# Nanobody mutants against a Paracoccaceae metal-binding protein

The target is a metal-binding protein from Paracoccaceae, or possibly one domain of it.

Target sequence: MDEKVQDMTRVIICDTCAAAGEAPQGEAFAQALRQRVGEDVSVETTSCMNQCDTPISLALREEGKDIYLFHSVDPAQDLDDTLALIELYRGLQGGTIEDARPAGRLRHCLTARVPC

Starting nanobody, numbered sequentially along the chain: EVQLVESGGGLVQAGGSLRLFCAASGFTFSDSYMAWLRQAPGKRREWVADINDEGEPYYADSVKDRFTISRDNAKNTVSLQMNSLKPEDTAIYFCARENPHILDAPDDIDKSYDYWGQGTQVTVSS

Modelled complex:
Amino acid sequence: MDEKVQDMTRVIICDTCAAAGEAPQGEAFAQALRQRVGEDVSVETTSCMNQCDTPISLALREEGKDIYLFHSVDPAQDLDDTLALIELYRGLQGGTIEDARPAGRLRHCLTARVPC
Amino acid sequence: EVQLVESGGGLVQAGGSLRLFCAASGFTFSDSYMAWLRQAPGKRREWVADINDEGEPYYADSVKDRFTISRDNAKNTVSLQMNSLKPEDTAIYFCARENPHILDAPDDIDKSYDYWGQGTQVTVSS
Repeated sequence: MDEKVQDMTRVIICDTCAAAGEAPQGEAFAQALRQRVGEDVSVETTSCMNQCDTPISLALREEGKDIYLFHSVDPAQDLDDTLALIELYRGLQGGTIEDARPAGRLRHCLTARVPC
Repeated sequence: EVQLVESGGGLVQAGGSLRLFCAASGFTFSDSYMAWLRQAPGKRREWVADINDEGEPYYADSVKDRFTISRDNAKNTVSLQMNSLKPEDTAIYFCARENPHILDAPDDIDKSYDYWGQGTQVTVSS
């Protein structure tokens, strides 16, 4: 048995990177997401995922699914699209996202997909 | 057979406007996400705008507030209104249908689209 007692979707948000002249927004965005997602989704913050030129960074991971890393996630406009992306990822039976249309603007913000 | 045919390209002075059209056939247009991409000389192809099946538009930062994408499901057409054109907008503009697997290959934008038009040249002179 590993530390994952249930297969939990993890949303990981950089809380240290910000656009020039702005305060970091990652923790506030994580709190906004936590208020809207279910208990089977963990929203976590971390320092720097090496995308500080394109804040905010967001990663999705879950056992048995690919890892997706996004750049330029904008708390002011992307809350609903991020929620849709999380639900799309959570609902996967494993592997890859096969229909990304619900993710809206975030369809254009992918940095990397790491195969499971 | 799926076909996408662009028109409306041409030569225009900086600050001017052009409207591009894309006529689509051979698929259920109203269910599709449609996009405009462009390729400038010596550059990689880049996404410009897309429009979802409900008519919600999305834009690259470089064209936001200057370009407007629209669709007409009765005529199976996608349009791109391009205002305040700059020399850096010079490119071949392509109409494309978005592949739902757009997140499969983040390093290859061409794989994000499953059908392409032939392209139409837009040249913006100083």

All structures and outcomes here come from a structural model, so they are plausible predictions that no experiment has checked.

## E56R

The nanobody's E56, in CDR2, has no stable contact with the target. Does the E56R mutant show enhanced predicted affinity over the starting design?

Result: Yes, predicted affinity is enhanced. R56 forms a salt bridge with the target's D81. The gain probably comes from replacing a negative charge near this aspartate with a long, positive side chain that can pair with it. This mutant becomes the parent, the design on which further changes are made.

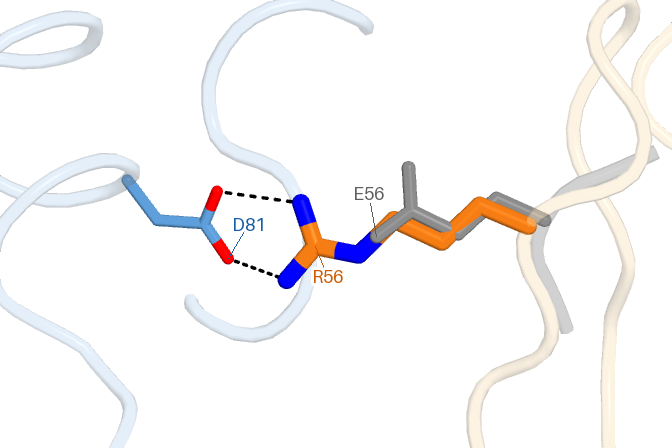
E56R beside target D81, with the old side chain in gray, the new one in orange and the target in blue. The close-ups each come from a single predicted structure, whose polar contacts are dashed; the text goes by what most predictions agree on, which may be fewer bonds.

## Y58F

The parent's Y58, also in CDR2, rests against target G104 and R105. Which way does the modelled affinity move with Y58F?

Result: Upward, in the model. F58 keeps the same partners. The ring seems to do the useful work, while the hydroxyl may be costly to withdraw from water, though the contacts alone do not explain the gain. The parent now carries E56R/Y58F.

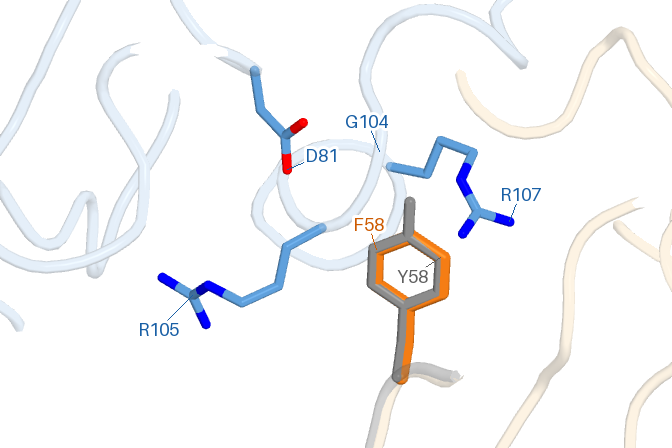
Y58F with target D81, G104, R105 and R107.

## R56K

The nanobody's R56 is paired with target D81. Is predicted binding preserved in the R56K mutant?

Result: No, predicted binding is reduced. K56 only grazes D81. Lysine keeps the charge, but it is shorter and lacks arginine's broad guanidinium group, so reach and hydrogen-bond geometry probably matter too. The parent keeps R56.

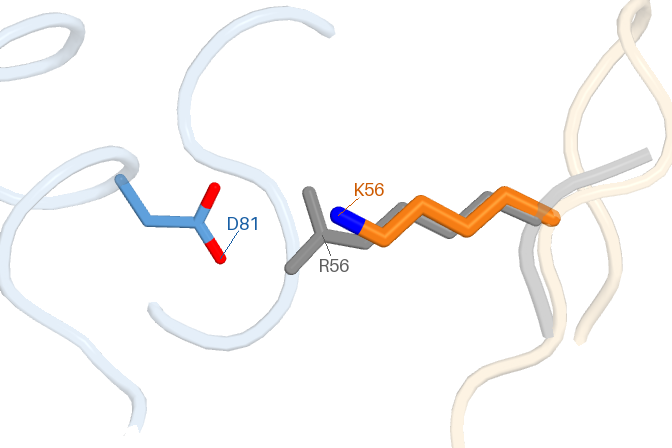
R56K next to target D81.

## F58E

The ring of the nanobody's F58 lies against target G104 and R105. Would F58E be preferred over the parent for engaging the target?

Result: No, the parent is predicted to bind far better. The model cannot place the mutant reliably, so its contacts are unknown. Glutamate might seem a good partner for R105, but it gives up the flat, nonpolar surface that this spot appears to need.

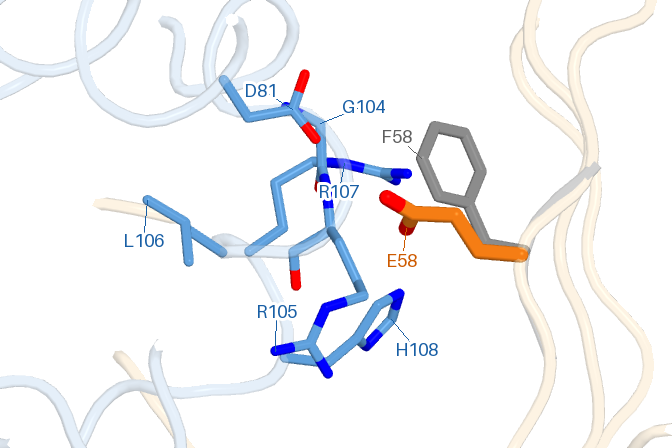
F58E laid onto the parent's pose, with target D81 and G104 through H108.

## I102L

In CDR3, the nanobody's I102 leans on target R107. Does the I102L mutant show enhanced predicted affinity over the parent?

Result: No, predicted affinity is comparable. L102 makes only glancing contact with target A100 and R107. Among other shifts, the nanobody's P100 moves its backbone hydrogen bond from target A100 to R101, and its D61 gains a salt bridge to target R105. Gains and losses may cancel, and I102 stays.

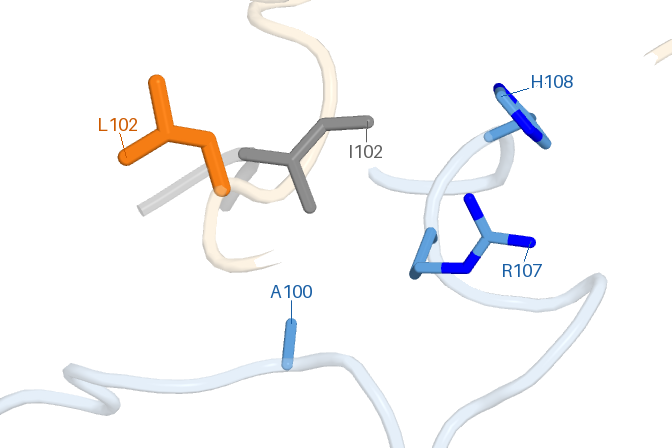
I102L with target A100, R107 and H108.

## F58H

F58H puts an imidazole in place of the nanobody's phenyl ring, which covers target G104 and R105. In which direction does the computed affinity move?

Result: Steeply downward, by the prediction. No dependable bound arrangement emerges. Histidine is aromatic but smaller and more polar than phenylalanine or tyrosine, which suggests that a ring is not enough without size and hydrophobicity. F58 is retained.

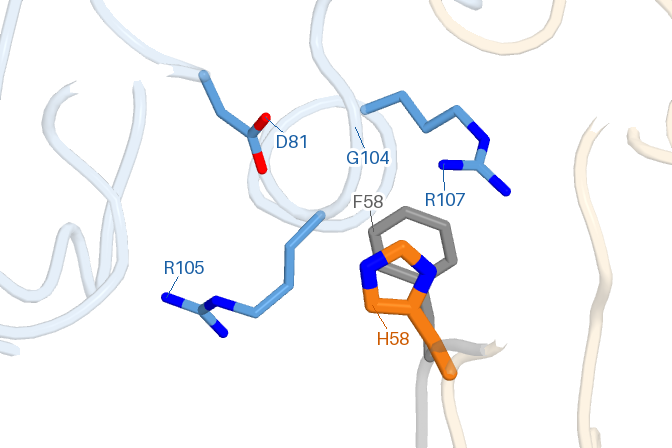
F58H near target D81, G104, R105 and R107.

## D50M

The nanobody's D50, in CDR2, forms a salt bridge with target R107 and a hydrogen bond with H108. Is binding expected to be preserved with D50M?

Result: No, it is expected to be greatly reduced. The mutant has no trustworthy position on the target. Methionine cannot replace the carboxylate's charge pairing and is a poor hydrogen-bond partner, so it probably leaves polar groups on the target unsatisfied. The parent keeps D50.

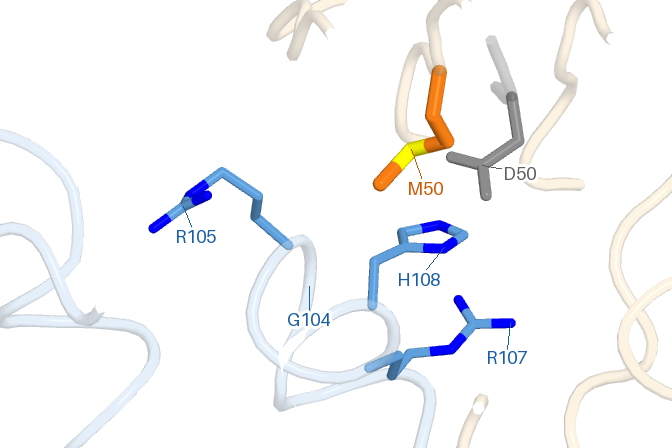
D50M with target G104, R105, R107 and H108.

## F58N

F58N swaps the nanobody's ring at target G104 and R105 for a short amide. Would this mutant be preferred over the parent?

Result: No, the parent binds far better in the model. N58 makes no lasting contact with the target. CDR3 also loses the hydrogen bond from its D104 backbone to target R113, and the contact between its P106 and target T111. Removing the ring may therefore disturb how the whole nanobody sits.

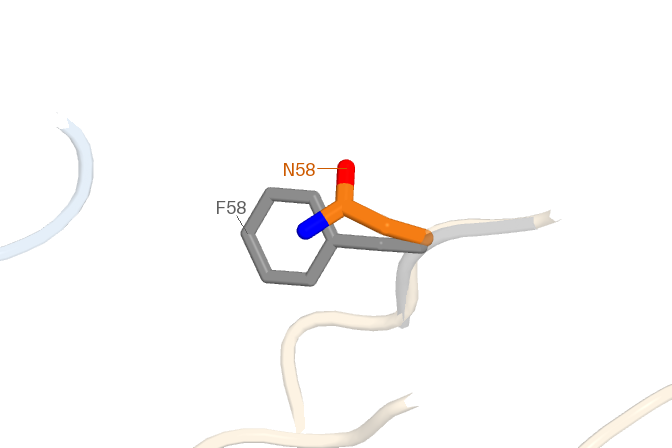
F58N with the parent laid onto the mutant's pose and no target residue near enough to draw.

## Y33F

The parent's Y33, in CDR1, lies against target R101 and R107 and hydrogen-bonds to the R101 backbone. Does Y33F enhance the predicted affinity?

Result: No, the two are predicted to be comparable. F33 still contacts both arginines, although the hydrogen bond is gone and the nanobody's L103 loses touch with target Y68. The ring apparently matters more than the hydroxyl. The change is not carried forward.

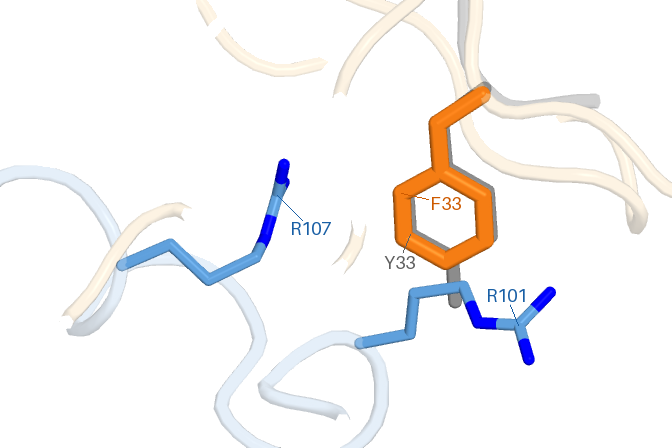
Y33F with target R101 and R107.

## I102V

I102V removes a carbon from the nanobody's I102, which touches target R107. Which way does the modelled affinity move?

Result: Nowhere much; the prediction stays about level. V102 loses the R107 contact and merely brushes target A100. Taken with I102L, this suggests that close packing here contributes little, at least among similar aliphatic residues. The parent is unchanged.

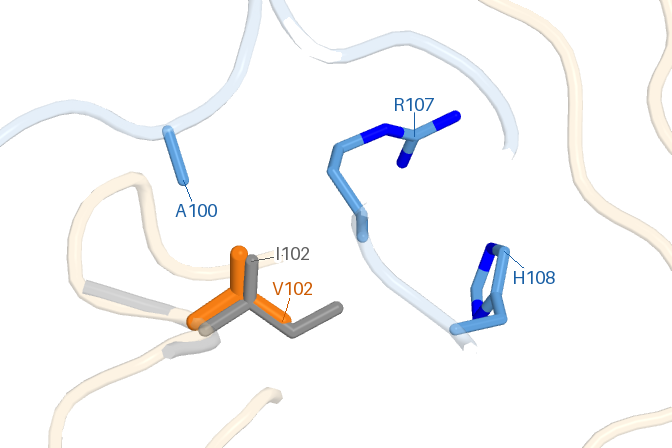
I102V alongside target A100, R107 and H108.

## R56L

The parent's R56 makes a salt bridge with target D81. Is predicted binding preserved when R56L puts a leucine there?

Result: No, predicted binding is much reduced. L56 finds no consistent partner, and the nanobody's L103 comes away from target Y68. Leucine cannot pair with an aspartate, which probably explains why it fares so poorly, while the still-positive lysine costs less. R56 stays.

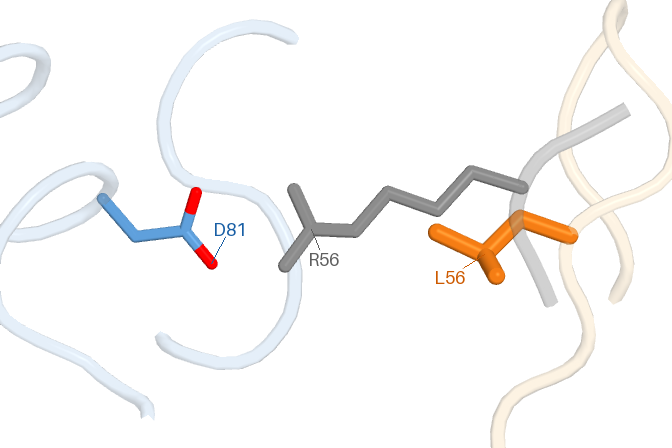
R56L near target D81.

## F58Q

F58Q places a flexible, neutral amide where the nanobody's F58 meets target G104 and R105. Would it be preferred over the parent for engaging the target?

Result: No, predicted binding strongly favors the parent. Q58 reaches R105 but not G104. The nanobody's W47 also loses contact with target H108, and its P106 with target T111. Like glutamate, histidine and asparagine, glutamine seems unable to stand in for a broad, hydrophobic ring.

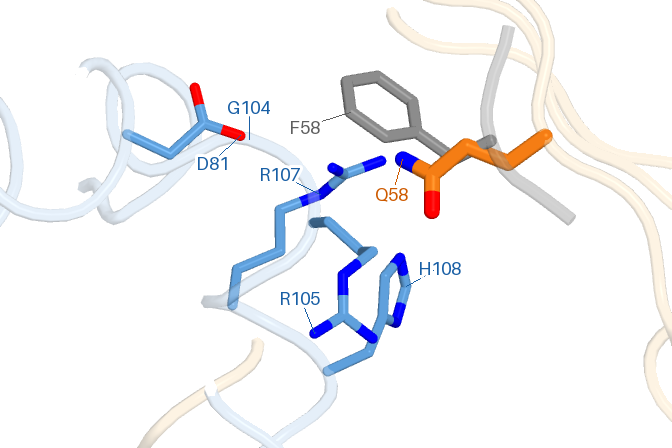
F58Q with target D81, G104, R105, R107 and H108.

## P100L

The nanobody's P100, in CDR3, touches target D99 and shares a backbone hydrogen bond with target A100. Does P100L show enhanced computed affinity over the parent?

Result: No, computed affinity is comparable. L100 still touches D99, and the backbone bond to A100 passes to the nanobody's H101, which releases target E98. The nanobody's Y33 and E98 lose packing against target R107, while its E98 and N99 gain contacts with target R101. The loop seems able to trade contacts at little cost. P100 is kept.

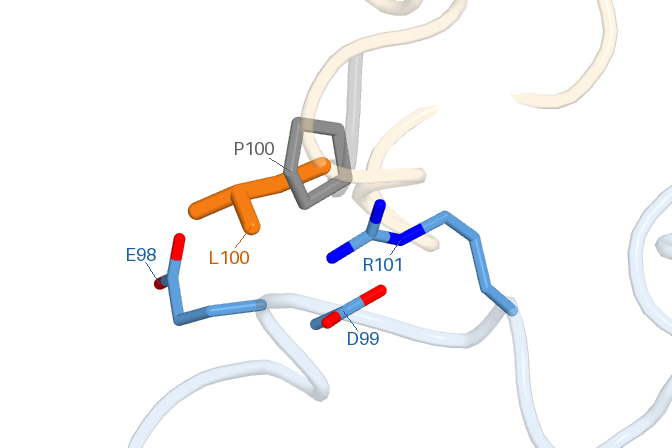
P100L with target E98, D99 and R101.

## Y33K

The nanobody's Y33 contacts target R101 and R107, with a hydrogen bond to the R101 backbone. Where does the predicted affinity go with Y33K?

Result: It is predicted to fall sharply. The model finds no convincing way to seat this mutant. Since phenylalanine is tolerated, the likely causes are loss of the ring and a new positive charge beside the arginines, which this mutant cannot tell apart. Y33 remains.

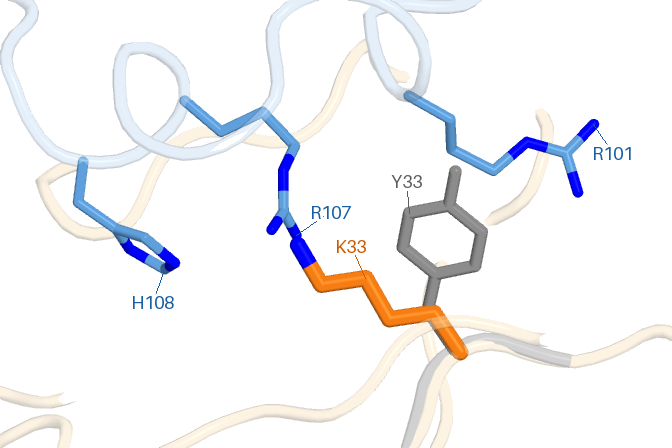
Y33K laid onto the parent's pose, with target R101, R107 and H108.

## A105D

The nanobody's A105, in CDR3, makes no persistent contact with the target. Is predicted binding preserved in the A105D mutant?

Result: Preserved and improved, according to the model. D105 has no stable target partner either, but contacts shift elsewhere. The nanobody's D50 now presses against target H108, its D61 forms a salt bridge with target R105, and its K64 meets target Q77. Meanwhile its E98 loses packing against target R107, and its P100 lets go of target D99 and A100.

No direct contact explains the gain. Aspartate may influence the loop's shape or complement the positive charge of the site from a distance. The change is carried forward.

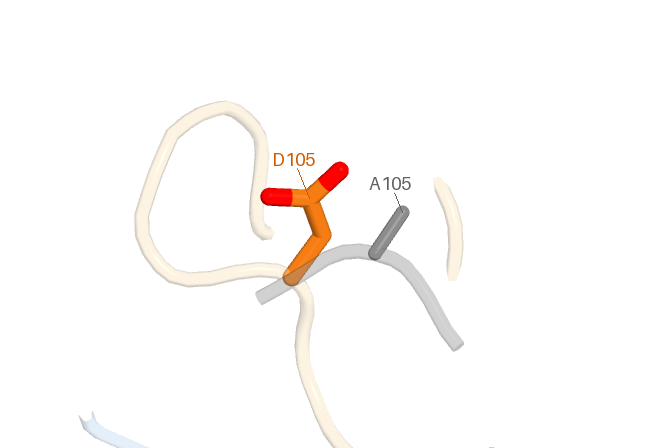
A105D, with no target residue close enough to be shown.

## Which design ranks highest?

The best design is E56R/Y58F/A105D. It is predicted to bind far better than the starting nanobody, and its interface is modelled with confidence.

Final sequence: EVQLVESGGGLVQAGGSLRLFCAASGFTFSDSYMAWLRQAPGKRREWVADINDEGRPFYADSVKDRFTISRDNAKNTVSLQMNSLKPEDTAIYFCARENPHILDDPDDIDKSYDYWGQGTQVTVSS

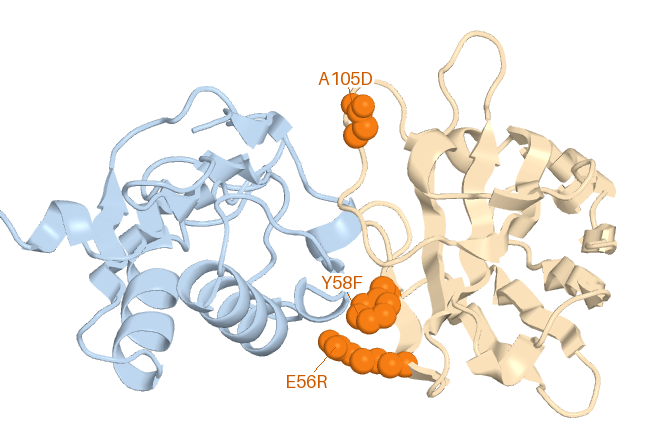
The final complex, with the target in pale blue, the nanobody in pale orange and the E56R/Y58F/A105D side chains as orange spheres.

## What does this target want from a binder?

The site centers on target R101, R105, R107 and H108, and the predictions favor meeting them with acids and aromatic rings. The nanobody's D50 and E98 pair with R107, and its D61 with R105, while its W47, D50 and D104 hydrogen-bond to H108. Its L103 adds nonpolar contact with target Y68, F70, A100 and L110. Of these nanobody positions only D50 is probed by a change, so the case for the others rests on modelled contacts.

The predictions also favor arginine at nanobody position 56 to reach target D81, phenylalanine at 58 to cover target G104 and R105, and tyrosine or phenylalanine at 33 against target R101 and R107. Aspartate is preferred to alanine at nanobody position 105, apparently for indirect reasons. There is more freedom at 100, which accepts leucine, and at 102, which accepts leucine or valine.

The changes to avoid, by these predictions, are lysine or especially leucine at 56, a smaller polar or charged residue at 58, lysine at 33, and replacing the carboxylate at 50 with a nonpolar side chain such as methionine.